The starting design is a nanobody against the integrase catalytic domain of the retrovirus-related Pol polyprotein from Arabidopsis thaliana transposon RE1. All structures and binding outcomes here are computed, not measured in a laboratory.

Target: NSTRPLEYIYSDVWSSPILSHDNYRYYVIFVDHFTRYTWLYPLKQKSQVKETFITFKNLLENRFQTRIGTFYSDNGGEFVALWEYFSQHGISHLTSPPHTPEHNGLSERKHRHIVETGLTLLSHASIPKTYWPYAFAVAVYLINRLPTPLLQLESPFQKLFGTS

Starting design: EVQLVESGGGVVQPGGSLRLSCAASGFTLSNNFMYWYRQAAGIERELIAAILSERLIIYVDSVKGRFTISRDNSENTMYLQMNSLRAEDTGLYYCARVVIPSNFTPFGDESESWGQGTLVTVSS

The predicted pose of the binder on its target:
């Protein structure tokens, strides 16, 4: 049970069935367990997860003056590539056991929420699905700012940034 | 220069109505994603409604059915019609234009333009 931002970060990669107009095939998310705040980065190759995480870590640790404690993901090769980096920087890397769906459910539910919201935006605006990276960025913006029962009707944005 | 000016706030009894206006200059309002936010005392600004296209308008549950976004493209103006107002609707109301690039990061990639806000007071 997390008590601060960045203590536990969940991550997963989504593979798009459609190549975007600017050649993105995937996205990676990082989800802060304490606040449920979500960062999304579109990717052209899964191998870009390592450099993306390093950029993410440097920005967020500096912004919030705290360190990432534990990183949760599956054992995909894109995450295995980070094991040396995690060790060098004191980050614990954990994977969910196969029969504990509670640990995997957060990332899966987040992906579903982002994709459903983003595809709804594209459909209503009559914009081709090849523009999914833009739509998913808008979806994440909205999701981070909408009240949720998990946070007693606060938004992830309110929980992460607090009062102005 | 992008500017947004809210107006139409005031004091109203519970159950009453107000219509807020958001006049835009420096960009074409109908070509942009536009948002209404509200800030009650001691609370961070909260998103209450968004118009992303003529066919895609989003409201948070607390205002759904009571508030309606519309816009007048000839006046480059967005409106928020607020009906059945309650004491908890009291706050400073902002309109916003938010541009979110497809390679979104939370700190450097979105561009937000805000108005100064218009105060709505619902007093019993």
């Amino acid at each position: 049970n997390s008590t601060r931002p960045l203590e536990y970060i969940y991550s997963d990669v989504w593979s798009s069935p459609i190549l975007s107009h600017d050649n993105y095939r995937y996205y990676v998310i990082f989800v802060d367990h304490f606040t449920r705040y979500t960062w999304l980065y579109p990717l052209k190759q899964k191998s870009q997860v390592k450099e993306t995480f390093i950029t993410f870590k440097n920005l967020l640790e500096n912004r919030f003056q705290t360190r990432i404690g534990t990183f949760y993901s599956d054992n995909g090769g894109e995450f295995v590539a980070l094991w040396e980096y995690f060790s060098q920087h004191g980050i614990s890397h954990l994977t969910s056991p196969p029969h504990t769906p509670e640990h995997n459910g957060l990332s899966e539910r987040k992906h579903r929420h982002i994709v459903e919201t983003g595809l709804t935006l594209l459909s209503h605006a009559s914009i081709p699905k090849t523009y999914w990276p833009y739509a998913f960025a808008v979806a994440v913006y909205l999701i981070n700012r909408l009240p949720t029962p998990l946070l007693q009707l606060e938004s992830p944005f309110q929980k992460l940034f607090g009062t102005s | 220069e992008v500017q947004l000016v809210e107006s139409g706030g005031g004091v109203v009894q519970p159950g009453g109505s107000l219509r807020l206006s958001c006049a835009a200059s420096g960009f074409t309002l109908s070509n942009n994603f536009m948002y209404w936010y509200r800030q009650a005392a001691g609370i961070e600004r909260e998103l209450i409604a968004a118009i992303l296209s003529e066919r895609l308008i989003i409201y948070v549950d607390s205002v759904k059915g009571r508030f309606t976004i519309s816009r007048d493209n000839s006046e480059n103006t967005m409106y928020l019609q607020m009906n059945s107002l309650r004491a908890e609707d009291t706050g400073l109301y902002y309109c916003a234009r938010v541009v979110i690039p497809s390679n979104f990061t939370p700190f450097g990639d979105e561009s937000e333009s805000w108005g100064q806000g218009t105060l709505v007071t619902v007093s019993s």

Numbering is sequential along each chain, not by an antibody scheme. The nanobody sits across a target helix bearing Tyr134, Ala137, Val138, Tyr141 and Arg145. Binder Phe33, Tyr35, Val98 and Ile100 cover this largely nonpolar face, while CDR2 reaches target Leu121 and His124, and CDR3 extends toward target Tyr41. Each design is compared with the reference, the best so far.

## Design 1: p.Phe107Glu/p.Glu112Leu

With p.Phe107Glu/p.Glu112Leu, the nanobody is less likely to bind, by the model. In the reference, binder Phe107 rests against target Leu60, Arg63, Phe64 and Phe161, while binder Glu112 only grazes target Tyr141 and Arg145. The variant cannot be placed reliably. A carboxylate in a mostly hydrophobic patch is a plausible cost, but either mutation could be responsible.

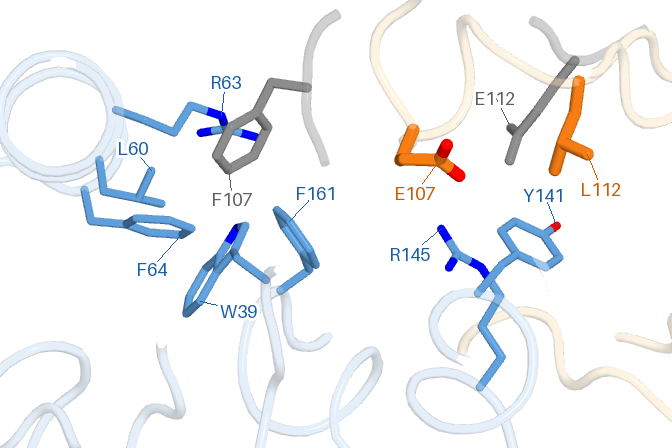
The p.Phe107Glu/p.Glu112Leu variant on the reference pose, with old side chains gray, new ones orange, and target residues including Phe64, Tyr141 and Arg145 blue. These views use one predicted model apiece and draw its polar contacts as dashes; the text goes by what most predictions agree on, which may be fewer bonds.

## Design 2: p.Glu110Tyr

The model rates p.Glu110Tyr more likely to bind, and it becomes the reference. Binder Glu110 forms a salt bridge with target Arg145; the tyrosine instead lies against target Tyr141 and hydrogen-bonds to the backbone of target Ala137. Ring packing with a polar anchor appears to outweigh the charge pair, though neighbouring contacts also shift.

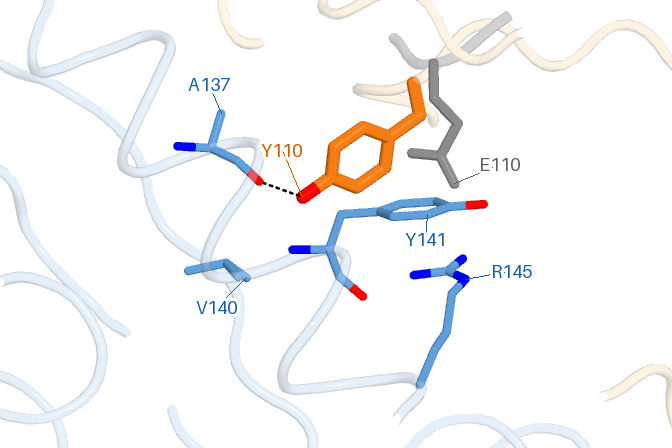
The p.Glu110Tyr mutation beside target Ala137, Tyr141 and Arg145.

## Design 3: p.Leu56Ser/p.Ser102Met

The pair p.Leu56Ser/p.Ser102Met leaves the modelled chance of binding about the same and is not kept. At binder position 56, serine retains leucine's contact with target His124 but loses target Leu121. Binder Met102 settles against target Tyr134, which the original serine only brushes. The loss and gain may cancel, or both may matter little.

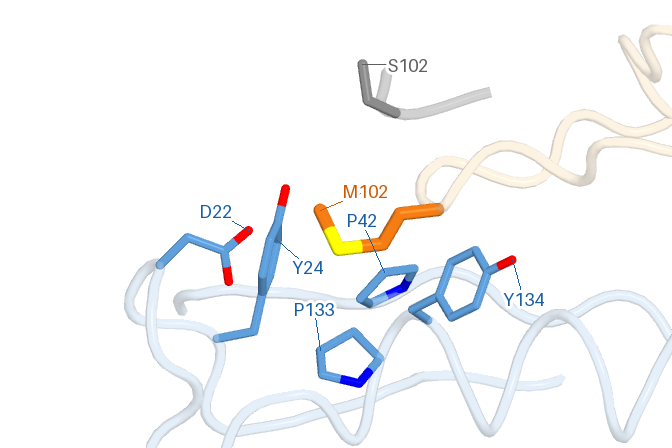
The p.Ser102Met site near target Tyr24 and Tyr134, with the old binder overlaid on the new pose.

## Design 4: p.Pro106Gln/p.Tyr110Lys

Binding is predicted to be less likely with p.Pro106Gln/p.Tyr110Lys, so the reference stands. Binder Pro106 contacts target Tyr41, Thr55 and Phe56, and its backbone hydrogen-bonds to that tyrosine. The lysine removes the ring that meets target Tyr141 and may bring positive charge near target Arg145. No dependable pose emerges, and the two effects cannot be separated.

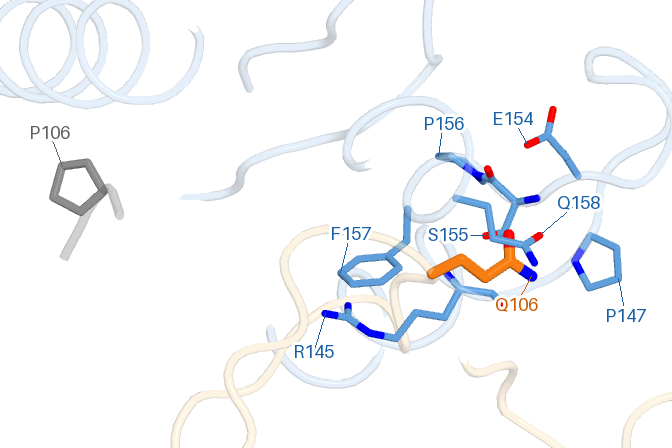
The p.Pro106Gln site, with the variant laid onto the reference pose and target Arg145, Pro147 and Phe157 among the residues drawn.

## Design 5: p.Phe33Tyr/p.Leu56Asp

By the model, p.Phe33Tyr/p.Leu56Asp is far less likely to bind. In the reference, binder Phe33 touches target Val138, and binder Leu56 touches target Leu121 and His124. Both mutations add polarity where nonpolar side chains pack, which may carry a cost in shedding water. Without a trustworthy pose, this remains an inference.

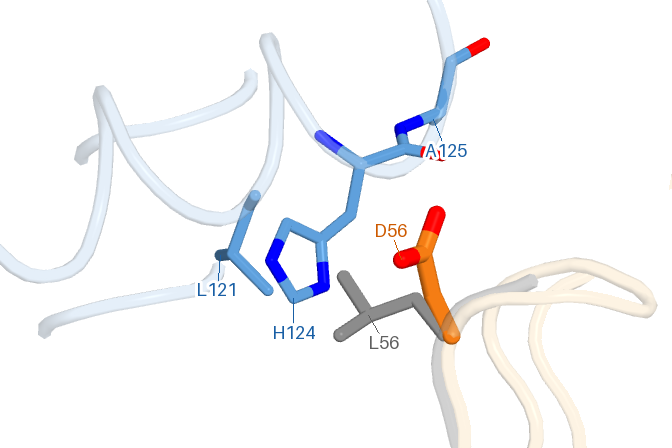
The p.Leu56Asp mutation on the reference pose, near target Leu121, His124 and Ala125.

## Design 6: p.Ser53Phe/p.Ser102Lys

Adding p.Ser53Phe/p.Ser102Lys makes the design more likely to bind in the model, and both mutations join p.Glu110Tyr in the reference. Binder Ser53 scarcely reaches target Ala125, whereas phenylalanine covers target Ala125, Ile127 and Tyr134. Binder Lys102 makes no consistent contact, replacing a serine that only skims the target. Filling the hydrophobic patch is the likelier explanation, although neither mutation is tested alone.

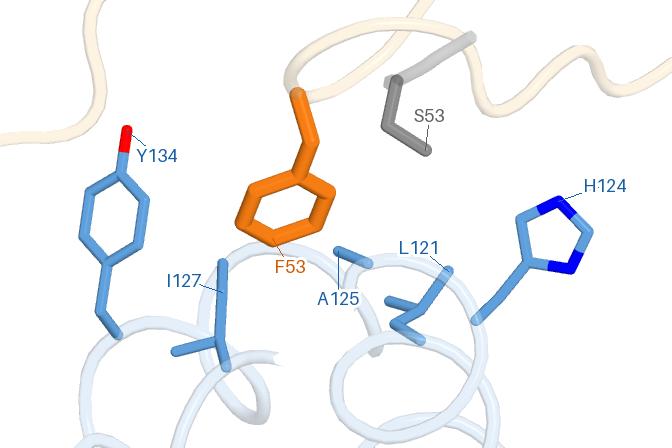
The p.Ser53Phe mutation among target Ala125, Ile127 and Tyr134.

## Design 7: p.Ile100Ser

With p.Ile100Ser, the model finds binding far less likely. Binder Ile100 nestles among target Tyr134, Ala137 and Val138. Serine makes only glancing contact with target Tyr24 and Tyr134, and the nanobody sits differently. This suggests that isoleucine's hydrophobic bulk helps hold the pose.

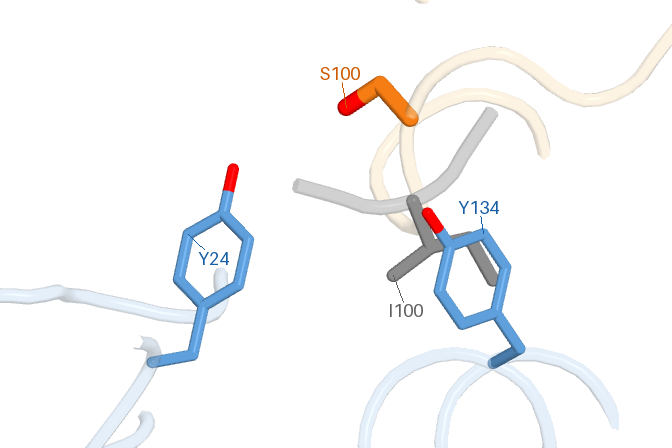
The p.Ile100Ser site with target Tyr24 and Tyr134, the old binder superposed on the new pose.

## Design 8: p.Phe33Ile

The p.Phe33Ile design is far less likely to bind, by the model. Binder Phe33 spans target Tyr134 and Val138, and the isoleucine variant has no reliable placement. Hydrophobicity alone seems insufficient here: a shorter, branched side chain probably cannot replace the ring's reach and flat face.

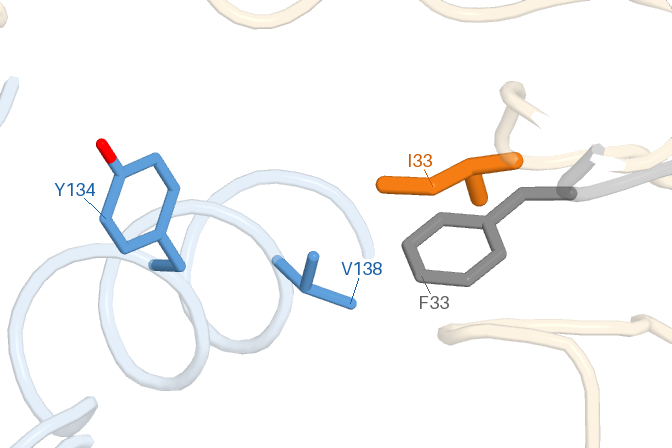
The p.Phe33Ile mutation next to target Tyr134 and Val138.

## Design 9: p.Ile100Trp

The model makes p.Ile100Trp far less likely to bind. In an altered pose, tryptophan keeps target Tyr134 and Ala137, loses Val138, and reaches target Tyr24, Pro42 and Pro133, with a backbone hydrogen bond to Tyr24. The indole may be too large for isoleucine's niche, so its new contacts could come at the expense of the overall fit.

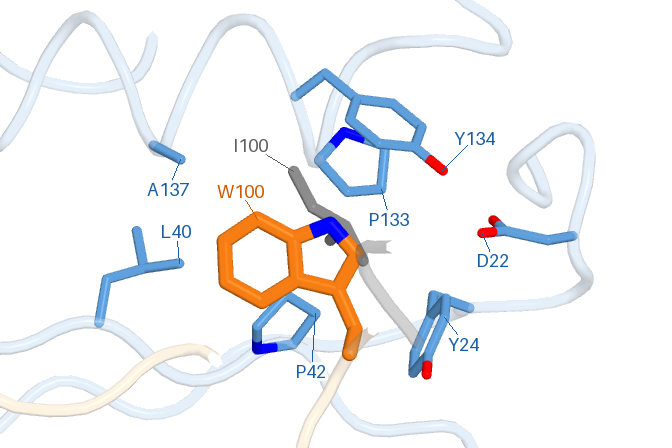
The p.Ile100Trp site among target Tyr24, Pro42, Pro133 and Tyr134, with the old binder laid onto the new pose.

## Design 10: p.Leu56Ala/p.Val98Leu

Predicted binding becomes far less likely with p.Leu56Ala/p.Val98Leu. In the reference, binder Leu56 meets target His124, and binder Val98 meets target Tyr141. The variant's position is uncertain. Alanine may give up useful packing, or the longer leucine may crowd the tyrosine; the pair does not distinguish these.

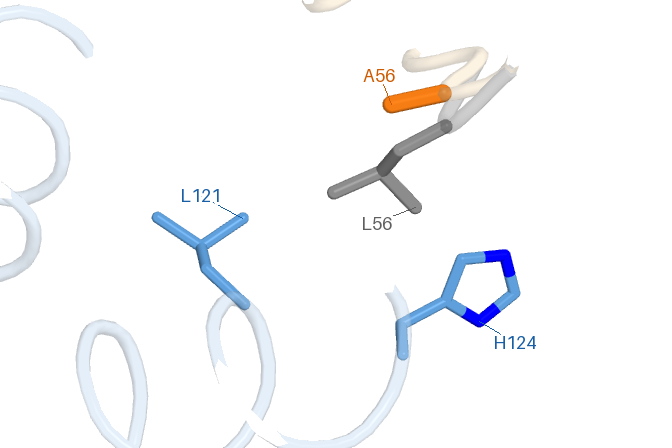
The p.Leu56Ala mutation on the reference pose, beside target Leu121 and His124.

## Design 11: p.Leu56Phe

On its own, p.Leu56Phe is less likely to bind, by the model. The ring keeps leucine's contact with target His124 and adds target Leu121, but binder Phe53 and Ile100 both lose target Tyr134. Extra bulk at this edge may disturb more valuable packing at the centre.

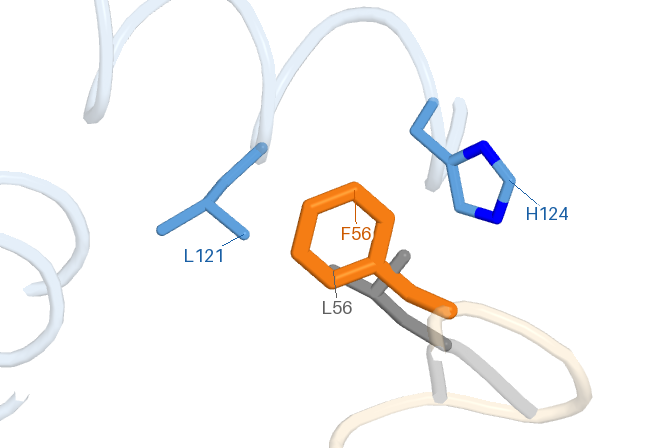
The p.Leu56Phe mutation with target Leu121 and His124.

## Design 12: p.Ile100Tyr

For p.Ile100Tyr, the model judges binding less likely. The pose changes, and tyrosine lies against target Pro42, Pro133 and Tyr134, giving up isoleucine's contacts with target Ala137 and Val138. Together with serine and tryptophan, this points to a site suited to a medium-sized aliphatic side chain.

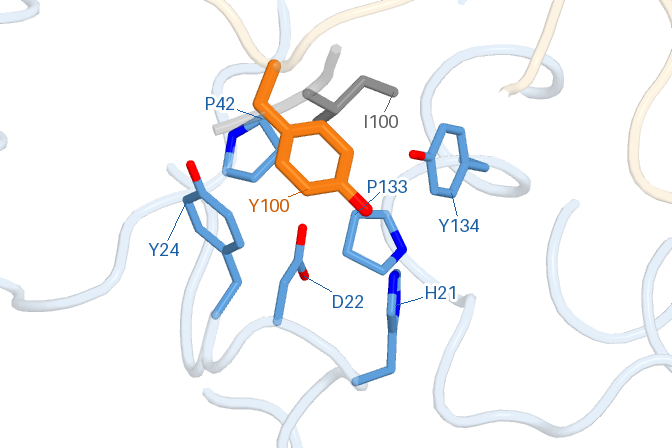
The p.Ile100Tyr site near target Pro42, Pro133 and Tyr134, with the old binder overlaid on the new pose.

## Design 13: p.Phe104Arg/p.Glu112Gly

A nanobody carrying p.Phe104Arg/p.Glu112Gly is far less likely to bind, by the model. In the reference, binder Phe104 rests on target Pro42 and Ala137, while binder Glu112 hydrogen-bonds to target Tyr141 and forms a salt bridge with target Arg145. The variant yields no convincing pose. Placing charge on the nonpolar patch could hurt, as could removing those polar links.

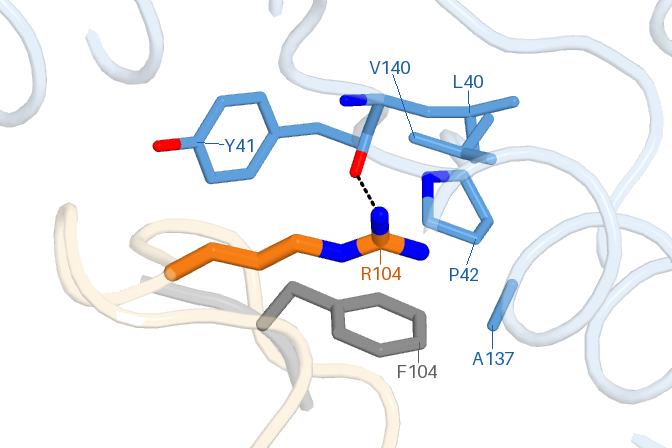
The p.Phe104Arg mutation near target Leu40, Pro42 and Ala137.

## Design 14: p.Pro106Gly

By the model, p.Pro106Gly is far more likely to bind, and it becomes the reference. Binder Pro106 leans on target Tyr41, whereas glycine only skims target Leu40, Tyr41 and Pro42. Binder Phe104 gains target Leu40 and binder Phe53 gains target Leu121, although binder Glu112 loses its hydrogen bond to target Tyr141. Glycine's own contacts do not explain the result; a more flexible backbone may let CDR3 settle better.

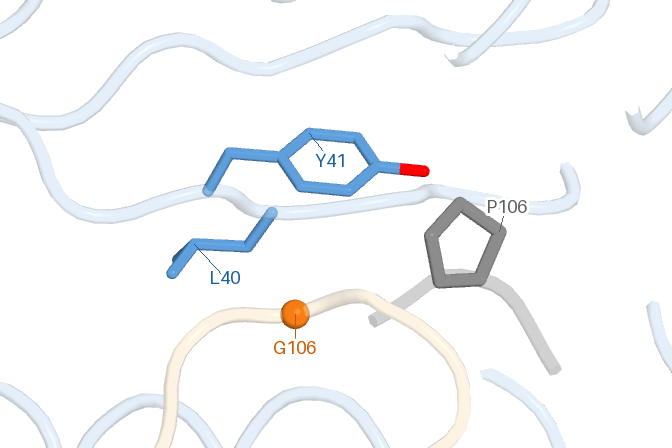
The p.Pro106Gly site by target Leu40 and Tyr41, with the old binder superposed on the new pose.

## Design 15: p.Phe33Trp/p.Pro101Tyr

The model rates p.Phe33Trp/p.Pro101Tyr far less likely to bind, leaving the reference unchanged. Binder Phe33 fits against target Tyr134 and Val138, while binder Pro101 hardly reaches that tyrosine. No reliable pose is found for the variant. Tryptophan may overfill the site, or losing proline may reshape CDR3.

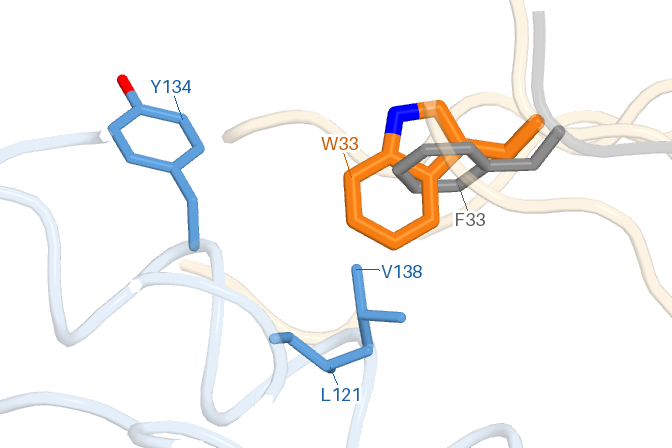
The p.Phe33Trp mutation with target Leu121, Tyr134 and Val138.

## What the predictions favor

Design 14 is the best overall, carrying p.Ser53Phe/p.Ser102Lys/p.Pro106Gly/p.Glu110Tyr. By the model, it is far more likely to bind than the start, and its interface is predicted with confidence.

Final design: EVQLVESGGGVVQPGGSLRLSCAASGFTLSNNFMYWYRQAAGIERELIAAILFERLIIYVDSVKGRFTISRDNSENTMYLQMNSLRAEDTGLYYCARVVIPKNFTGFGDYSESWGQGTLVTVSS

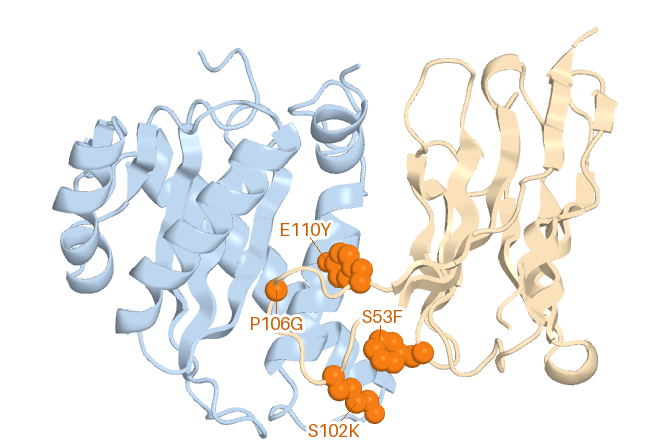
The whole final complex, with the target pale blue, the binder pale orange, and side chains that differ from the start as orange spheres.

The predictions favor closely fitted nonpolar cover of the target helix from Tyr134 to Arg145. At its centre, binder position 33 does best with phenylalanine and position 100 with isoleucine. Binder Tyr35, Val98 and Tyr110 surround target Tyr141, with tyrosine preferred to glutamate at 110, and binder Tyr37 hydrogen-bonds to target Tyr141 and Arg145.

On one flank, the favored design has an aromatic at binder position 53 against target Leu121, Ala125 and Ile127. On the other, binder Phe104 covers target Leu40, Pro42 and Ala137, and binder Phe107 covers target Tyr41, Thr52, Thr55 and Leu59, with glycine favored between them at 106. Binder Lys102 ends up against target Tyr134, but its own contribution is unresolved.

In the binder, the predictions argue against serine or large aromatics at 100, isoleucine at 33 and phenylalanine at 56. Charged replacements at 56, 104 and 107, lysine at 110, larger rings at 33 and loss of Glu112 also look unfavorable, though that evidence comes only from paired mutations.